The starting design was an 86-residue minibinder against an actinomycete Scr1 family antitoxin-like transcriptional regulator.

Target sequence: MILRDSNKEFRFLLTEPTVRWRLCDPSIMAAQLDHLTEVSRLPNIRIGVIPLTRQVPHGAFDTFVPYDRRLVTIELFSGRVVLRDPKDIDHYRDLFDFFSEYAVWDNEARGLLETLADDFRSGK

Starting binder sequence: MIFVDNPNPDSDEDLLIAMVLALVLQFILESGVDKITVTVEETKEGTTVTATSDGKELTSEPSPDISKEEAEEIVEDAKELFGIPN

Backbone model:
């Protein structure tokens, strides 16, 4: 199903603290990062990672997902907010583009993910 | 923090695919790949996909024109894509 929609593009923009958060045993974390690295090689998927050491003018505190110009979802511990107003959607799409400028992408992102996976394997 | 953008979901199916990918990725990063359960439900407003782990859950927006069987195929493809065991 997903492979049949080859004219669609999916972009995941992650922060390094998110991918570093140790929710599982280190071997599971390493395997997850390895798999994420391989997913990033698919032609319709791009993964960007904002490095932990990157100076950014604003913190990236919310998890949000803009879906084209149809809606934005925002995940909170208390629930989910769904925004459908075009002004709100444009705001979050602009915010996505803003944080994208501080991320590393493609081969550079994969290098970071591989380094993090190696760190988990070695107990660092 | 996870930022997900699908720049061109033109149909209800494309939107559901994007929502499932986003839910699955979020739960992998927040809970770990070996603890996720993904289920499909039909509701009055449409078909939903829910990812659950350790008492936390995230549910997609309803997809009114997508059957449960179509959504289950999308879920299986997403599981295979991210290496989630059945």
């Amino acid at each position: 199903m997903i492979l049949r929609d080859s004219n669609k593009e999916f972009r995941f923009l992650l922060t390094e603290p998110t991918v570093r958060w140790r929710l599982c045993d280190p071997s599971i974390m390493a395997a997850q990062l390895d798999h994420l690295t391989e997913v990033s090689r698919l032609p319709n998927i791009r993964i960007g990672v904002i490095p932990l050491t990157r100076q950014v003018p604003h913190g990236a505190f919310d998890t949000f997902v803009p879906y084209d110009r149809r809606l934005v979802t925002i995940e909170l511990f208390s629930g989910r907010v769904v925004l459908r107003d075009p002004k709100d959607i444009d705001h979050y799409r602009d915010l996505f583009d803003f944080f994208s400028e501080y991320a590393v992408w493609d081969n550079e992102a994969r290098g970071l993910l591989e380094t993090l996976a190696d760190d988990f394997r070695s107990g660092k | 923090m996870i930022f997900v953008d699908n720049p061109n979901p033109d149909s209800d199916e494309d939107l559901l695919i994007a929502m499932v990918l986003a839910l699955v990725l979020q739960f992998i990063l927040e809970s770990g790949v070996d603890k996720i359960t993904v289920t499909v439900e039909e509701t009055k407003e449409g078909t939903t996909v829910t990812a659950t782990s350790d008492g936390k859950e995230l549910t997609s927006e309803p997809s009114p024109d997508i059957s449960k069987e179509e959504a289950e195929e999308i879920v299986e493809d997403a599981k295979e894509l991210f290496g989630i065991p059945n």

The binder's first strand paired with the target strand carrying R11 and L13. Its first helix lay across target F10, F12, V65 and Y67, while its fourth strand reached target R80 and its second helix met target V39 and L42. All structures and binding changes here were computed from modelled interfaces, and none was measured. Each step made substitutions in the running best, initially this design, and was judged against it.

Step 1, F3L, L21V and D77L, left predicted binding about the same. Binder F3 had paired with target L13 and nestled against F64, F96 and F99. The leucine paired with target R11 instead, suggesting a shifted strand. Binder V21 traded target F12 for L3, and L77 lost the aspartate's hydrogen bond to target I2. The starting design was retained.

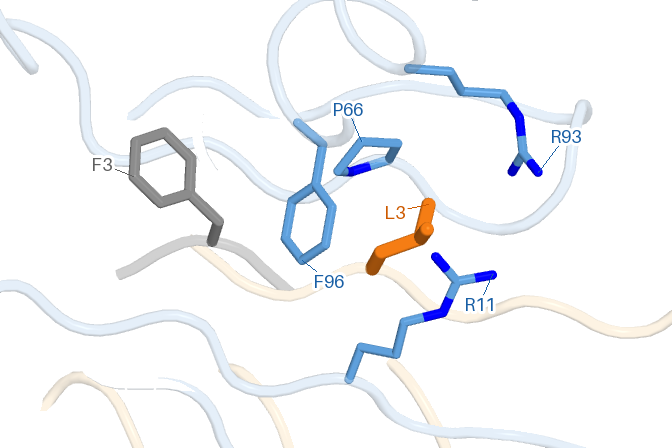
F3L beside target R11, P66, R93 and F96, with the old binder laid onto the new pose (old side chain gray, new orange, target residues blue). Here and below, any dashes link polar atoms that lie close in one sampled model; the text counts only contacts that most of the models share.

Step 2 introduced D5S, P9G and T59V, with no appreciable change in predicted binding. Serine gave up the aspartate's salt bridges to target R11 and R93, and glycine only grazed target D68. Binder positions 5 and 59 kept their backbone hydrogen bonds, which may have mattered more than their side chains. Nothing was carried forward.

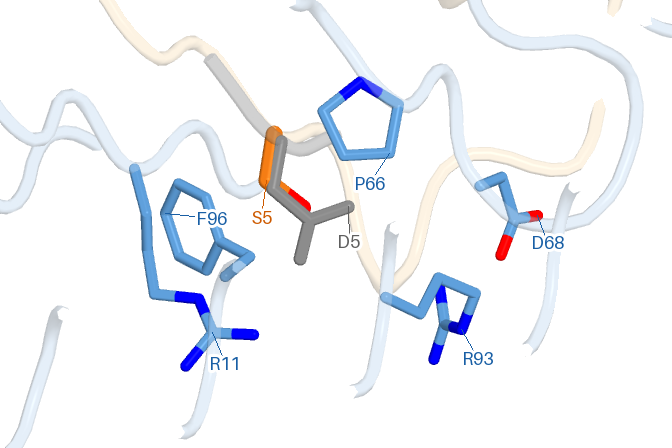
D5S with target R11, P66, D68, R93 and F96.

With P9I, M19Q and S31H, step 3 was predicted to bind more tightly and became the running best. Binder P9 had rested on target D68 alone. Isoleucine, which has the backbone NH that proline lacks, hydrogen-bonded to D68 and also lay against target Y67 and R70. Binder Q19 still met target Y67 and H31 remained peripheral, making the loop a plausible, though unproven, source of the gain.

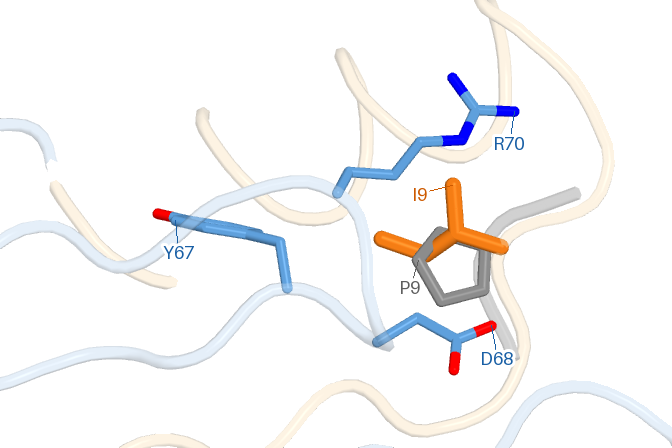
P9I with target Y67, D68 and R70.

Step 4 combined D14Q, Q19Y and G32M and was predicted to bind far more weakly. Neutralizing binder D14 removed a salt bridge to target K8. Binder Y19 added contact with target T73 and M32 with C24, but binder M1 lost its hydrogen bonds to target T15. The added packing apparently could not offset those losses, and the variant was dropped.

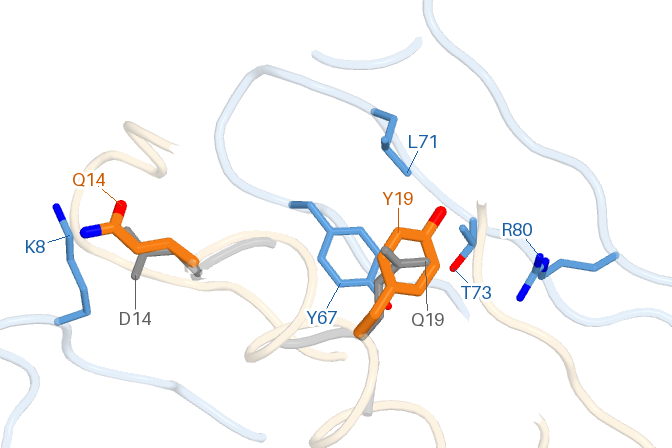
Q19Y and D14Q with target K8, Y67, L71, T73 and R80.

Predicted binding held roughly steady in step 5, with D5R, N6A and V33A. Binder R5 sat near the like charges of target R11 and R93 but found a salt bridge with D97, perhaps an even trade. Binder A6 kept backbone pairing with target P66, though not D68, and A33 still hydrogen-bonded to target Q32. The running best stood.

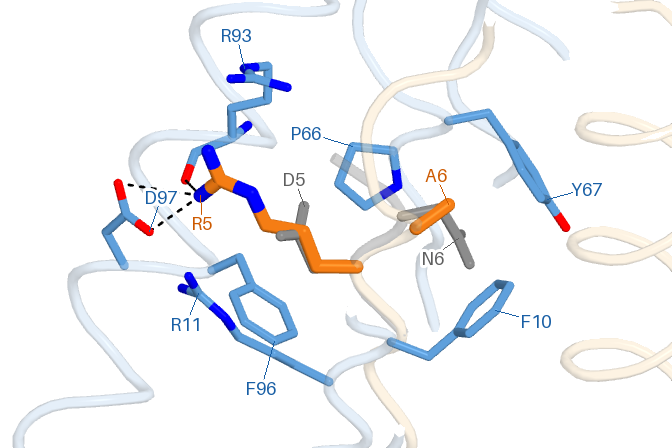
D5R and N6A with target F10, R11, P66, Y67, R93, F96 and D97.

L15I, L21F and F82N, in step 6, gave a design predicted to bind much more weakly, which was discarded. Binder I15 exchanged target Y67 for R70, and F21 lost target F10. Binder F82 had covered target F12, L36 and V39, whereas the small, polar asparagine merely brushed H35. Uncovering that hydrophobic patch was probably costly, although all three positions lost nonpolar contacts.

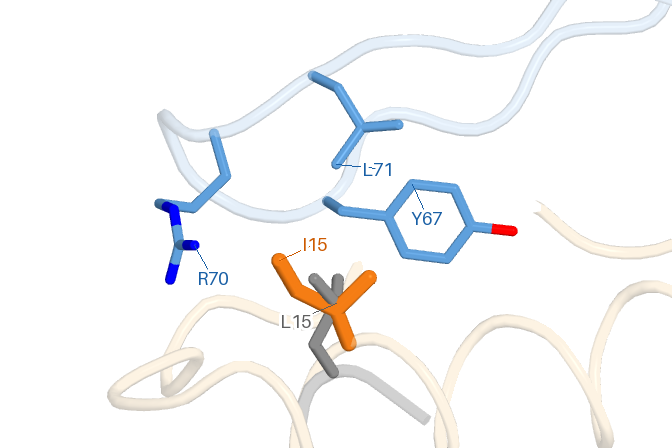
L15I with target Y67, R70 and L71.

Step 7 made F3L, L25F and K56E, and the result was predicted to bind more tightly. This time binder L3 stayed paired with target L13, keeping the phenylalanine's neighbors and adding T63. Binder L25 had touched only target F12, but the larger ring also reached L14 and L36, plausibly filling a hydrophobic hollow. Binder E56 made no lasting contact. All three substitutions were carried forward.

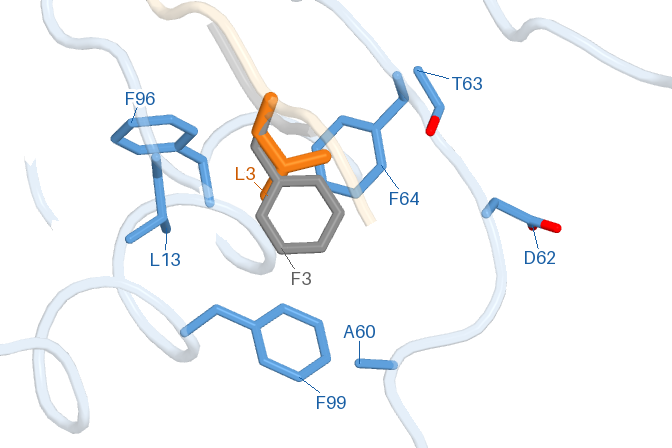
F3L with target L13, A60, D62, T63, F64, F96 and F99.

Step 8, N8Y, D34Y and T59W, was predicted to bind more weakly and was set aside. Binder N8 had hydrogen-bonded to target N7 and K8, which tyrosine failed to do. Binder W59 leaned on target R80 without the earlier backbone hydrogen bond, and Y34 simply kept target I28. Aromatic bulk seemed a poor replacement for these polar links.

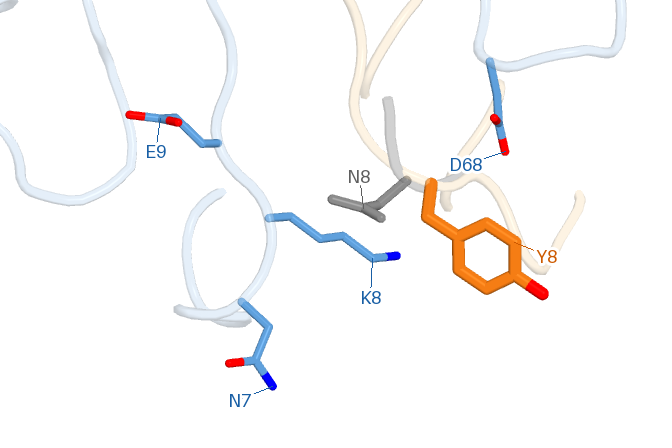
N8Y with target N7, K8, E9 and D68.

Weaker binding was predicted for L3V, N6R and D77S in step 9, so none was kept. The shorter valine remained paired with target L13 but no longer packed against L13, T63 or F99, suggesting an underfilled pocket. Binder R6 lost its hydrogen bonds to target P66 and brought positive charge near K8. Binder S77 still touched target I2.

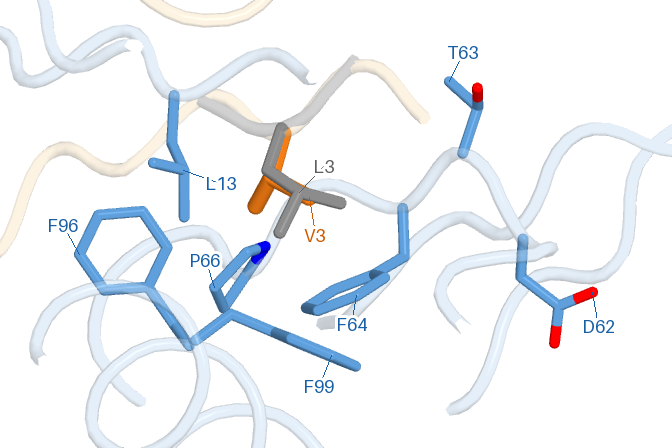
L3V with target L13, D62, T63, F64, P66, F96 and F99.

Step 10 brought Q26I, L29M and D77L, and was predicted to bind more tightly, replacing the running best. Binder L29 had only skimmed the surface, whereas the longer, flexible methionine settled against target L14 and V19. Binder I26 kept target T63, and L77 moved from target I2 to M1 and L3. Better nonpolar fit was a likely explanation, though no substitution was tested alone.

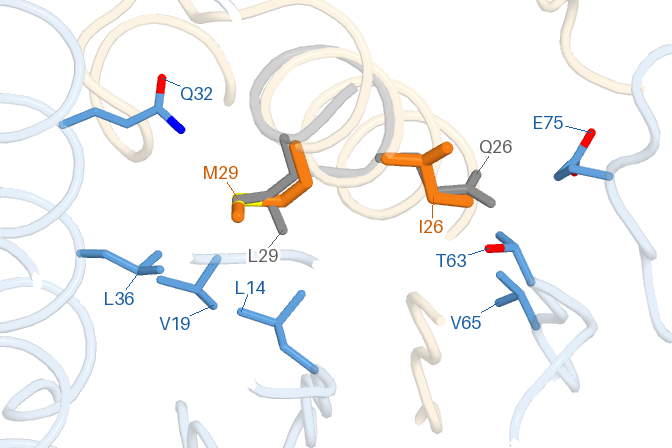
L29M and Q26I with target L14, V19, Q32, L36, T63, V65 and E75.

D5R, N6A and I17T made little difference to predicted binding in step 11. Binder R5 again swapped a salt bridge with target R11 for one with D97, and A6 paired with target P66. Binder T17 kept target I2 but released M1. These positions appeared tolerant, and the running best stayed.

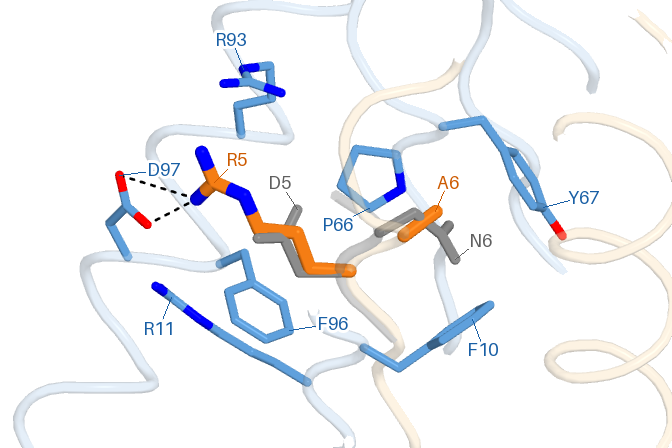
D5R and N6A with target F10, R11, P66, Y67, R93, F96 and D97.

Step 12 tried L21W, L23E and E30M, and was predicted to bind more weakly. Binder W21 additionally reached target I45, E23 formed a salt bridge with target R80, and M30 met target T63. These gains did not explain the result, although contacts with target R70 and V82 were lost elsewhere. The substitutions were abandoned.

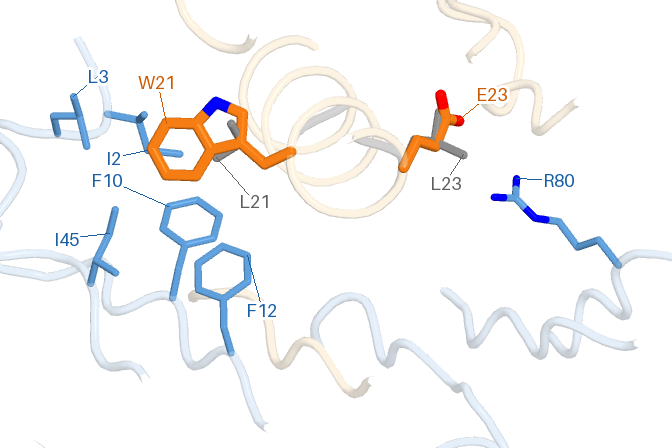
L21W and L23E with target I2, L3, F10, F12, I45 and R80.

In step 13, N6A, L15M and I17T left predicted binding essentially unchanged and were not adopted. Binder A6 and T17 behaved as in step 11. Binder M15 lost target R70 but held Y67 and L71. Since the isoleucine of step 6 had lost Y67, that ring may have been the more useful partner.

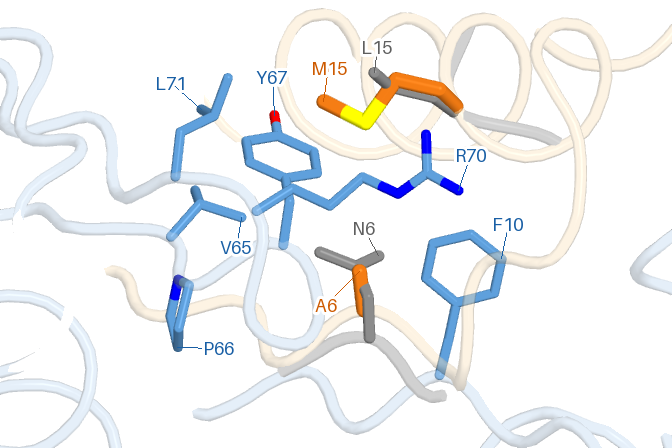
N6A and L15M with target F10, V65, P66, Y67, R70 and L71.

The design from step 14, with I9P, F25L and L81F, was predicted to bind more weakly and went no further. Proline surrendered target Y67 and D68, and binder L25 no longer reached target L14 or L36. Binder F81 spread beyond target V39 onto F12, L42 and I45, evidently without making up for the two reversions.

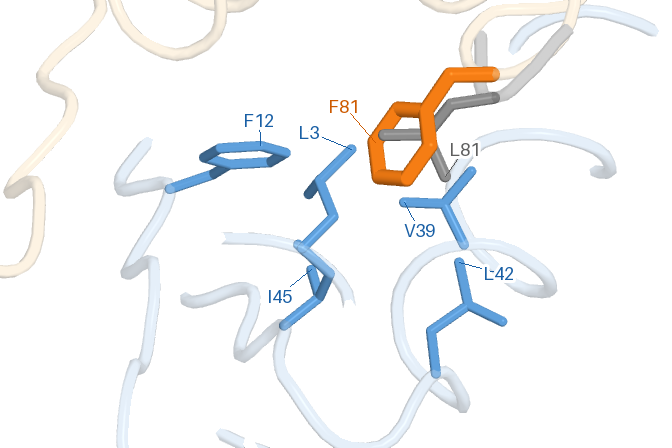
L81F with target L3, F12, V39, L42 and I45.

V4I, F25L and H31F, in step 15, were predicted to make the design bind more weakly and were also left behind. Binder I4 still touched target F12 and V65 but lost backbone pairing with F64, while F31 stayed peripheral. Binder L25 again retained only target F12, supporting the case for phenylalanine without isolating it.

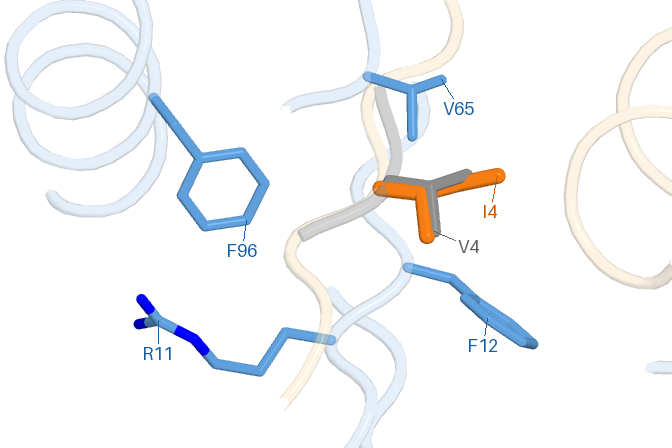
V4I with target R11, F12, V65 and F96.

Step 16 made N8P, L23I and E30R, and predicted binding was much as before. Binder P8 left target D68 but kept the backbone hydrogen bond to K8 that tyrosine had lost. Binder I23 hardly reached target R80, and R30 hydrogen-bonded to the backbone of target E75, while binder I2 lost its bonds to target T63 and F64. The running best was unchanged.

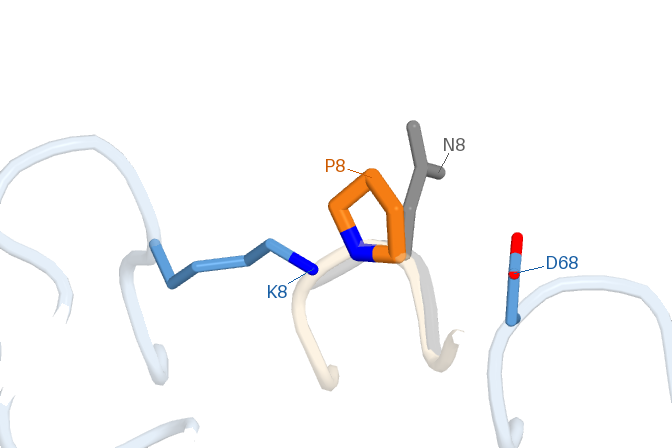
N8P with target K8 and D68.

The best design overall came from step 10 and carried F3L, P9I, M19Q, L25F, Q26I, L29M, S31H, K56E and D77L. It was predicted to bind far more tightly than the start, with a confidently modelled interface.

Final binder sequence: MILVDNPNIDSDEDLLIAQVLALVFIFIMEHGVDKITVTVEETKEGTTVTATSDGEELTSEPSPDISKEEAEEIVELAKELFGIPN

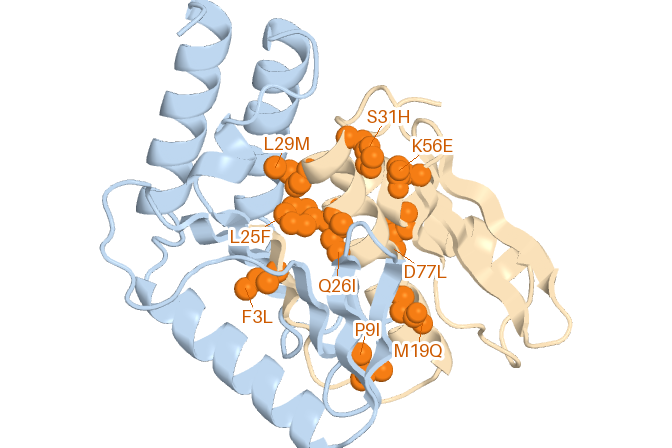
The final complex, with the target pale blue, the binder pale orange and the side chains that differ from the start as orange spheres.

The predictions favored a binder whose first strand paired with target R11, L13, T15 and F64, with leucine or phenylalanine at position 3 filling the pocket by target F96 and F99. They also favored isoleucine at binder position 9 beside target Y67, D68 and R70, and a nonpolar helix face with leucine or methionine at 15, leucine at 21, phenylalanine at 25 and methionine at 29. Together with binder F82, that face covered target F10, F12, L14, V19, L36, Y67 and L71.

At the polar rim, the favored designs kept backbone hydrogen bonds from binder positions 8 and 59 to target K8 and R80, and acidic residues near target K8 and R70. Binder position 5 tolerated either charge. Because substitutions came in groups, the cautions remained inferences: the predictions argued against smaller side chains at 3 or 25, a polar one at 82, arginine at 6, and bulky rings that displaced hydrogen bonds.